Target, a response regulator from Mucispirillum (possibly a single domain of it): MEAKKILVITNDDDVFAKLHFEFDANKYMLQRVSNPLLSVEVLNNNDYYAVVADLSMKEIYMVDMLNNIGFIHTNMPVVLLSSNITADDILLTYEFGFLEILPKDYKKGEVRKLIEEAVVNK

Starting binder, a nanobody of 118 residues: EVQLVESGGGLVQPGGSLRLSCAASDYTSRFPIVGWYRQAPGKGREFVAAIYRSGNTYYADSVKGRFTISRDNSKNTVYLQMNSLRAEDTAVYYCAAREAGFDGESYWGQGTQVTVSS

The two are predicted to dock like this:
Amino acid sequence: MEAKKILVITNDDDVFAKLHFEFDANKYMLQRVSNPLLSVEVLNNNDYYAVVADLSMKEIYMVDMLNNIGFIHTNMPVVLLSSNITADDILLTYEFGFLEILPKDYKKGEVRKLIEEAVVNK
Amino acid sequence: EVQLVESGGGLVQPGGSLRLSCAASDYTSRFPIVGWYRQAPGKGREFVAAIYRSGNTYYADSVKGRFTISRDNSKNTVYLQMNSLRAEDTAVYYCAAREAGFDGESYWGQGTQVTVSS
């Protein structure tokens, strides 16, 4: 009966609130981290079902954070959010194997569906 | 092993249209993204368009409004409809898919030549 933990890396209160509403609290527990550097510590000390990371924070440590997710959990489902999706952001998907990058005004339920449908094997 | 097969390239006049196809065995959650890239003579490979498994699409600025990426799940095929072609669109066009996960693989087709010339 232990809820599945979702790590949310964002300093945007509206992003976190939208995600919190989207996930069933009986099945999921959302944990927010506002500083990308702290995400490495929590990833090393916790088992997360998935990660949602907000690239709009414009922190210089975001690339390092993405690399660390990959080293710690090679098959971790990751969804990225951005206020302005660029060609370079699409290339990050190819580099790191994320499920998708979405605009922050994504259609309600879309992040949950991506995570629930993820099959990371073979 | 996944194989990507491009088709539909050719010679076309400026202002013309072509539709490229990328056929694969499966575009499931294993491949969250399929995209088109191109490489012109003497230049590096550049992003053209991508479609995510969700159906969301993205385009390079140089092709936005002229090119449309789409997917037919019943045929496991991704298309690139290219309209209003220009000489600068001349390139070898590659289809690429990426497996999910940090250690997943990228798969590339062999490429199809598009030449825009009067």
């Amino acid at each position: 009966m232990e809820a599945k933990k979702i790590l949310v890396i964002t300093n945007d209160d509206d992003v976190f609130a939208k995600l919190h509403f989207e996930f069933d609290a009986n099945k999921y527990m959302l944990q927010r981290v506002s500083n990308p550097l702290l995400s490495v510590e929590v990833l090393n000390n916790n088992d997360y079902y998935a990660v949602v990371a907000d690239l709009s924070m414009k922190e210089i440590y975001m690339v390092d954070m993405l690399n660390n997710i990959g080293f710690i959990h090679t098959n971790m489902p990751v969804v990225l959010l951005s206020s302005n999706i660029t060609a370079d952001d699409i290339l990050l998907t190819y580099e790191f194997g994320f499920l998708e990058i979405l605009p922050k005004d994504y259609k309600k339920g879309e992040v949950r569906k991506l995570i629930e449908e993820a099959v990371v094997n073979k | 092993e996944v194989q990507l097969v491009e088709s539909g390239g050719g010679l076309v006049q400026p202002g013309g249209s072509l539709r490229l196809s990328c056929a694969a065995s499966d575009y499931t959650s294993r491949f969250p993204i399929v995209g088109w890239y191109r490489q012109a003579p003497g230049k590096g490979r550049e992003f053209v368009a991508a479609i995510y498994r969700s159906g969301n699409t993205y385009y390079a600025d140089s092709v936005k409004g002229r090119f449309t990426i789409s997917r037919d799940n019943s045929k496991n095929t991704v298309y690139l409809q290219m309209n209003s072609l220009r000489a600068e669109d001349t390139a070898v066009y590659y289809c690429a898919a990426r497996e999910a996960g940090f250690d997943g693989e990228s798969y590339w087709g062999q490429g199809t030549q598009v030449t825009v010339s009067s």

Residues are numbered sequentially along each chain, not by an antibody scheme. Binding was never measured: every structure and outcome here is a computed prediction.

The site is a helical stretch of the target carrying I90, T93 and Y94, with the loops around T74 and from G97 to E100. The binder's CDR1, framework and base of CDR3 gather around target Y94. Its CDR2 faces target I90, T93 and E100, while the tip of CDR3 reaches target G97 and T74. Each step mutates the parent, the best design so far, and is compared with it.

## Step 1: S29V and S106W

Carrying S29V and S106W, the binder is predicted to bind far worse than the parent. Binder S29 in CDR1 has no stable target contact, and S106 in CDR3 only grazes target Y94. The variant cannot be placed reliably on the target. Tryptophan may be too bulky beside that tyrosine, but either mutation could be responsible.

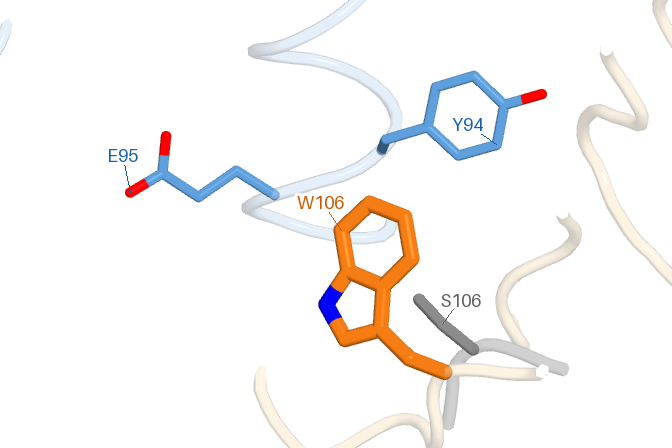
S106W beside target Y94 and E95, with the old side chain gray, the new one orange and target residues blue. The close-ups each come from a single predicted structure, whose polar contacts are dashed; the text counts only contacts that most of the models share.

## Step 2: S29R and G35N

S29R and G35N are made together, and the predicted outcome is a steep decline. In the parent, the backbone of CDR1 residue G35 hydrogen-bonds to target Y94. Asparagine adds a polar group near that ring, and arginine adds charge away from the contacts. With no dependable model of the complex, the cause stays open.

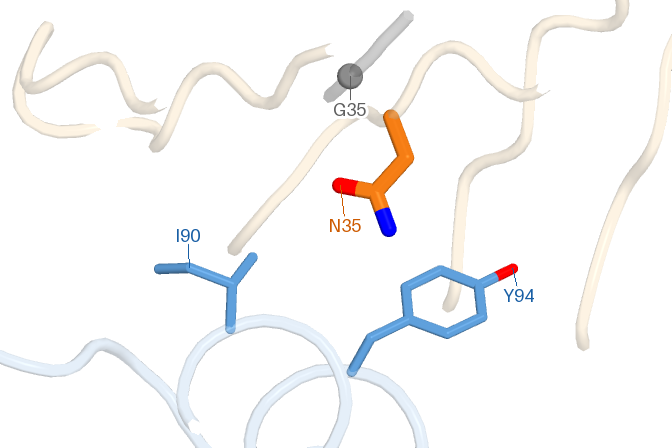
G35N with target I90 and Y94.

## Step 3: I33L and G101D

The I33L, G101D variant shows greatly reduced predicted binding. Binder I33 in CDR1 rests against target T93 and Y94, and G101 in CDR3 pairs its backbone with target G97. The variant has no settled binding mode. Leucine's different branching or aspartate's charge might disturb these contacts.

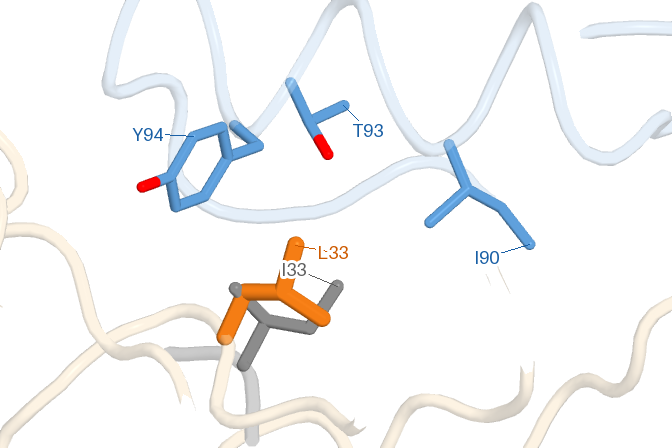
I33L with target I90, T93 and Y94.

## Step 4: I33R and R98G

For I33R with R98G, the computed binding outlook is strongly negative. CDR3 residue R98 lies along target Y94 and G97 and hydrogen-bonds to the backbone of target Y94 and E95. Glycine removes that side chain, while I33R puts charge into a hydrophobic contact. Either could explain why no reliable placement emerges.

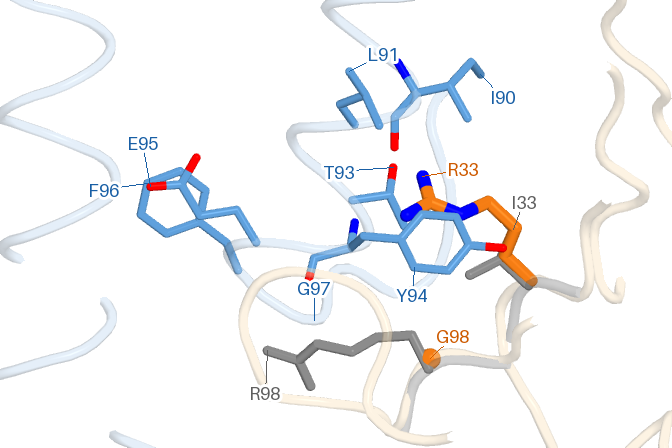
I33R and R98G laid onto the parent's pose, with target I90, T93, Y94, E95 and G97.

## Step 5: P32N

P32N appears to improve predicted binding. Proline at this CDR1 position touches target L99 but cannot donate a hydrogen bond. Asparagine keeps the contact and bonds to the backbone of target F98, which plausibly explains the gain. Elsewhere, binder F102 gains target I69 and V78, S106 bonds to the target Y94 backbone, and R98 loses its bond to target E95. P32N is carried forward.

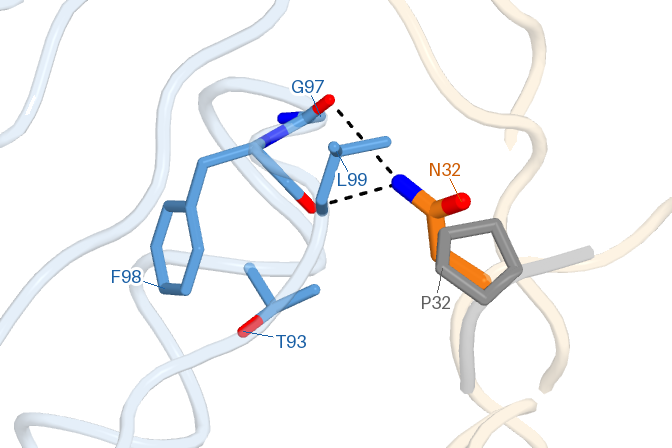
P32N with target T93, G97, F98 and L99.

## Step 6: Y52G and E99I

Y52G with E99I is probably a much worse binder, by prediction. CDR2 residue Y52 sits against target I90, T93, E100 and I101 and hydrogen-bonds to T93, whereas binder E99 in CDR3 only brushes target G97. The variant's position is unresolved. Removing the ring is the likelier cause, though it is not isolated.

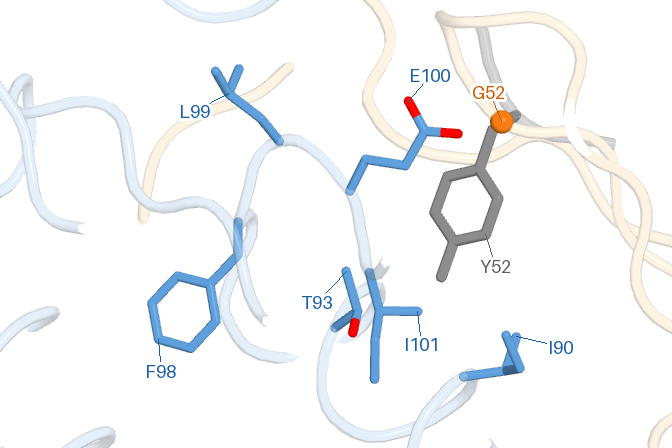
Y52G with target I90, T93, E100 and I101.

## Step 7: Y52F and F102P

With Y52F and F102P, the binder is expected to be severely impaired. Phenylalanine keeps the ring contacts at binder position 52 but cannot hydrogen-bond to target T93. At the CDR3 tip, proline still touches target T74 but gives up I69, G70, V78 and F96. Having no amide hydrogen, it also loses the backbone bond to target T74. Both mutations may contribute.

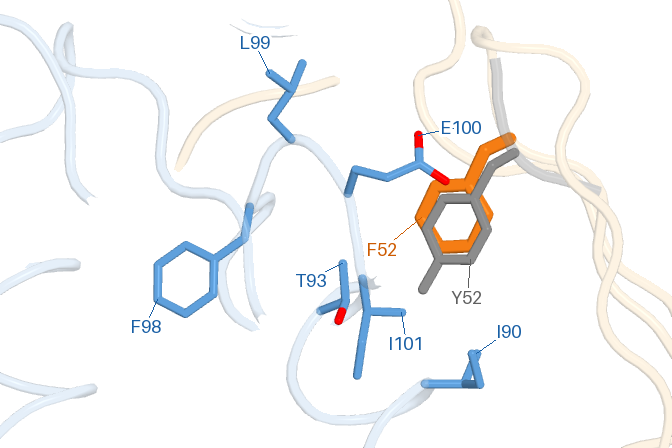
Y52F with target I90, T93, E100 and I101.

## Step 8: G35Q and N56Y

G35Q and N56Y are introduced, and the modelled result is a large decline. Glutamine touches target Y94 in place of glycine's backbone bond, while binder I33 loses target T93 and framework Y37 loses target L91 and Y94. In CDR2, tyrosine reaches target L102 and P103 and keeps asparagine's hydrogen bond to E110, but drops the one to E100. These contacts do not single out a cause.

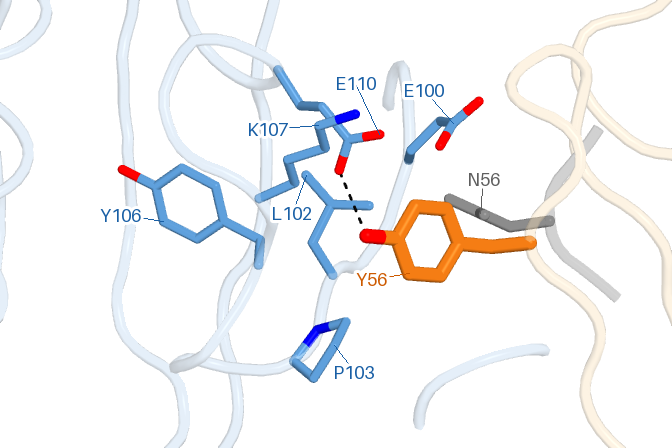
N56Y with target E100, L102, P103 and E110.

## Step 9: Y58G and A100Y

The Y58G, A100Y variant shows reduced predicted binding. Binder Y58, in CDR2, covers target I85 and I90 and hydrogen-bonds to the I101 backbone; glycine leaves only a faint touch on I90. In CDR3, tyrosine reaches target P77, L99 and K122, where alanine made little contact. The loss of Y58 may outweigh that added surface.

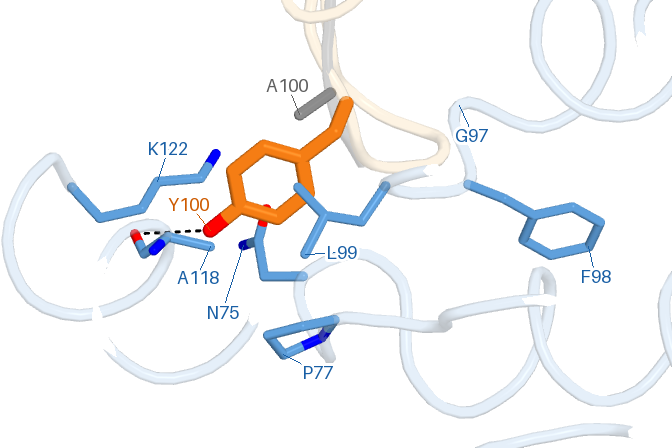
A100Y with target P77, G97, L99 and K122.

## Step 10: A100E

For A100E, the predicted outlook is likely neutral. Alanine only skims target G97 and L99. Glutamate leans on L99 without forming a salt bridge, and binder F102 loses target I69 and V78. This position seems to tolerate charge without profiting from it. The parent stays.

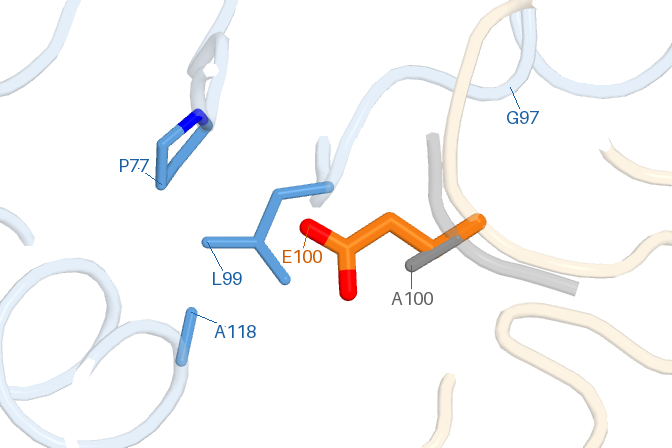
A100E with target P77, G97 and L99.

## Step 11: G35L and A100P

G35L with A100P appears to improve modelled binding. Leucine trades glycine's backbone bond for hydrophobic contact with target Y94, while proline, like alanine, hardly meets target G97. Binder R98 regains its bond to target E95. Binder I33 and Y37 lose the same contacts as in step 8, so those losses alone cannot explain that decline. Both mutations are carried forward.

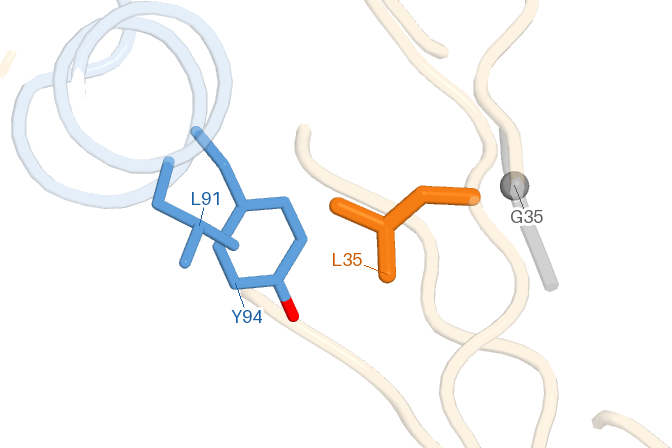
G35L with target L91 and Y94.

## Step 12: P100A

The reversion P100A is probably a neutral change for predicted binding. Either residue just grazes target G97. Binder A97 gains a backbone bond to target Y94, and R98 loses its bond to target E95. This points to G35L as the source of the previous gain, presumably because a nonpolar side chain suits the tyrosine ring. The parent keeps P100.

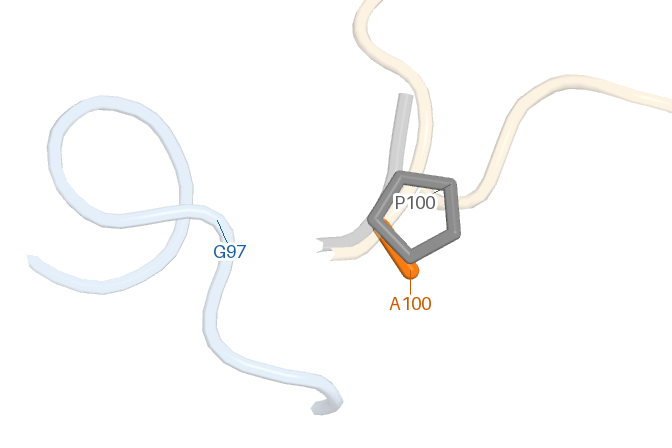
P100A beside target G97.

## Step 13: R98L and F102L

Carrying R98L and F102L, the binder is predicted to be heavily impaired. L98 still touches target Y94 and G97 but cannot make arginine's hydrogen bonds. The binder shifts, and L102 meets target N75, M76 and P77 instead of G70, T74 and F96. The CDR3 backbone bonds to target T74 and G97 disappear, suggesting that the loop has lost its anchoring.

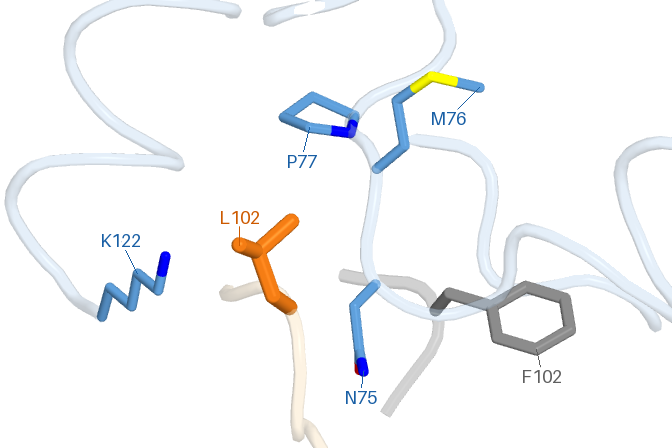
F102L with target N75, M76 and P77, the old binder laid onto the new pose.

## Step 14: S54R

S54R is made in CDR2, and the computed outcome is a decline. Serine hydrogen-bonds to target E100. Arginine instead reaches target K113 and L114 and forms salt bridges with E110 and E117, while binder N56 loses its bond to target E110. Exposed salt bridges often yield little, and here they apparently fail to repay the short hydrogen bonds they replace.

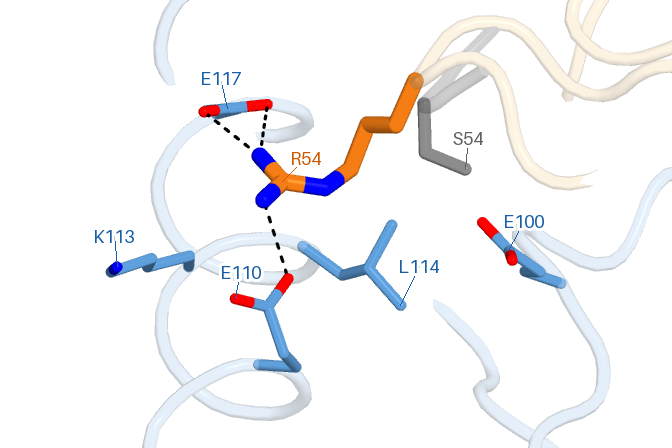
S54R with target E100, E110, K113, L114 and E117.

## Step 15: Y52I

The Y52I variant shows sharply reduced predicted binding. Isoleucine retains contact with target E100 but loses I90 and the hydrogen bond to T93. Nearby, binder N56 loses its packing against target E100 and its bond to E110. This lone mutation suggests that tyrosine's reach and hydroxyl help seat the rest of CDR2.

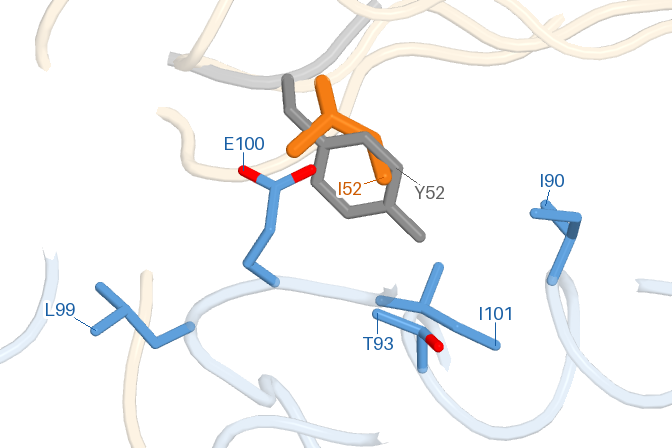
Y52I with target I90, T93 and E100.

## Step 16: Y52H and A96L

For Y52H with A96L, the predicted outlook is very negative. Histidine may be too short to reproduce tyrosine's contacts with target I90 and T93. Leucine could crowd target Y94, which binder A96 touches from the base of CDR3. No trustworthy complex is available to check either idea.

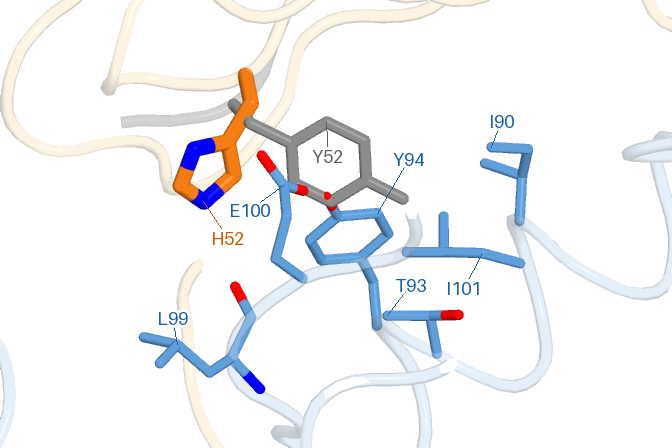
Y52H with target I90, T93, Y94 and E100.

## Step 17: R98W

R98W appears to impair predicted binding severely, and the binder can no longer be positioned with confidence. A rigid indole probably cannot copy the way arginine lies along target Y94 and G97 while bonding to the Y94 and E95 backbone. Glycine and leucine would lack those bonds too.

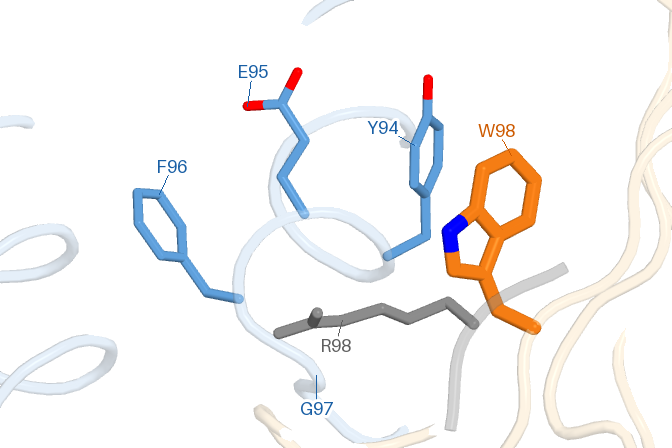
R98W with target Y94, E95, F96 and G97.

## Step 18: G101L and F102Q

G101L with F102Q is probably a better binder, as modelled. Leucine keeps the backbone bond to target G97 and adds contact with N75, P77 and K122. Glutamine gives up phenylalanine's contacts with target G70 and F96, rests against H73 and T74, and hydrogen-bonds to the N75 and M76 backbone. Binder D103 takes over the backbone bond to target T74 and forms a salt bridge with K122. The tip seems better matched to this loop, though the credit cannot be divided. Both mutations are carried forward.

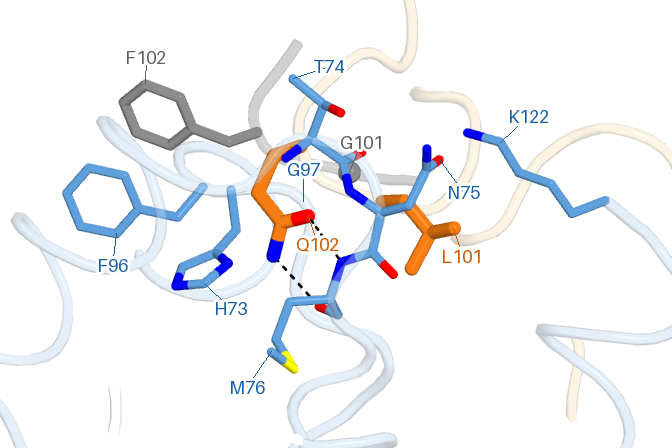
F102Q and G101L with target H73, T74, N75, M76, G97 and K122.

## Step 19: Y52R and L101G

With Y52R and L101G, predicted binding is far weaker than the parent's. Arginine keeps the hydrogen bond to target T93, bonds to the F98 and L99 backbone and forms a salt bridge with E100, but loses tyrosine's packing against I90 and L99. Glycine keeps its backbone bond to target G97 and sheds N75, P77 and K122. Lost hydrophobic contact at either position may outweigh the polar gains.

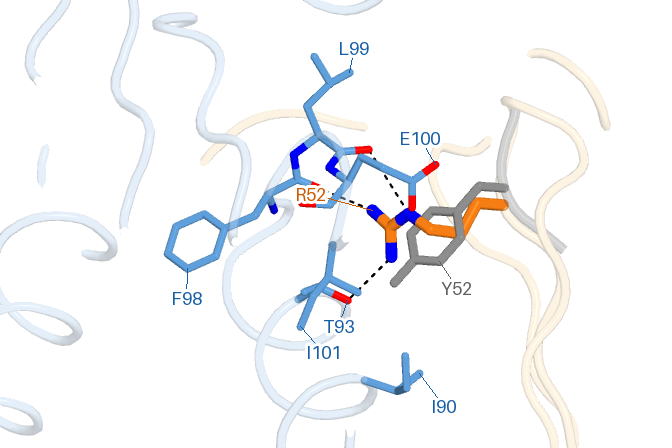
Y52R with target I90, T93, F98, L99 and E100.

## What the target favors

The best design is that of step 18, carrying P32N, G35L, A100P, G101L and F102Q. It is predicted to bind far better than the start, with a confidently modelled interface.

Final sequence: EVQLVESGGGLVQPGGSLRLSCAASDYTSRFNIVLWYRQAPGKGREFVAAIYRSGNTYYADSVKGRFTISRDNSKNTVYLQMNSLRAEDTAVYYCAAREPLQDGESYWGQGTQVTVSS

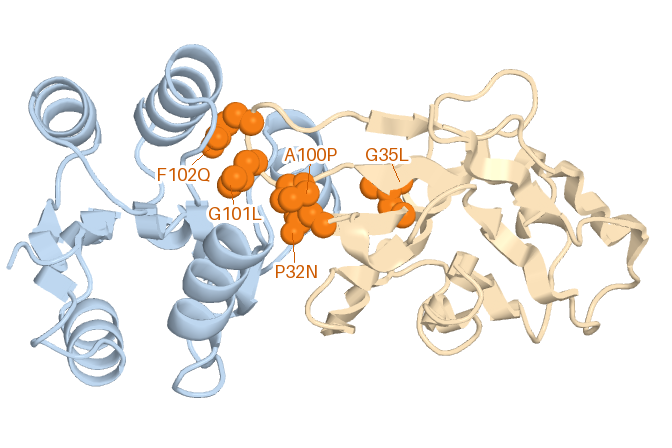
The final complex, target pale blue and binder pale orange, with side chains that differ from the start as orange spheres.

The predictions favor nonpolar side chains around target Y94, supplied by binder I33, L35 and A96, with F47 and Y58 covering the patch around target I90. They favor tyrosine at binder position 52, combining ring packing with a hydrogen bond to target T93. Every variant replacing it fares far worse, though only isoleucine is tried alone.

Exposed target backbone appears to want hydrogen-bond donors: binder N32 for target F98 and L99, and R98 for target Y94 and E95. At the CDR3 tip, the favored pair is L101 against target P77 and Q102 bonding to the backbone of target N75 and M76. Near target E100 and E110, the short polar S54 and N56 are worth keeping, while binder position 100 accepts alanine, glutamate or proline.

The predictions argue against replacing binder Y52 or R98, and against trading short hydrogen bonds for arginine's salt bridges at position 54. Less certainly, since these mutations come in pairs, they disfavor stripping Y58, polar amides at binder position 35 and proline at 102.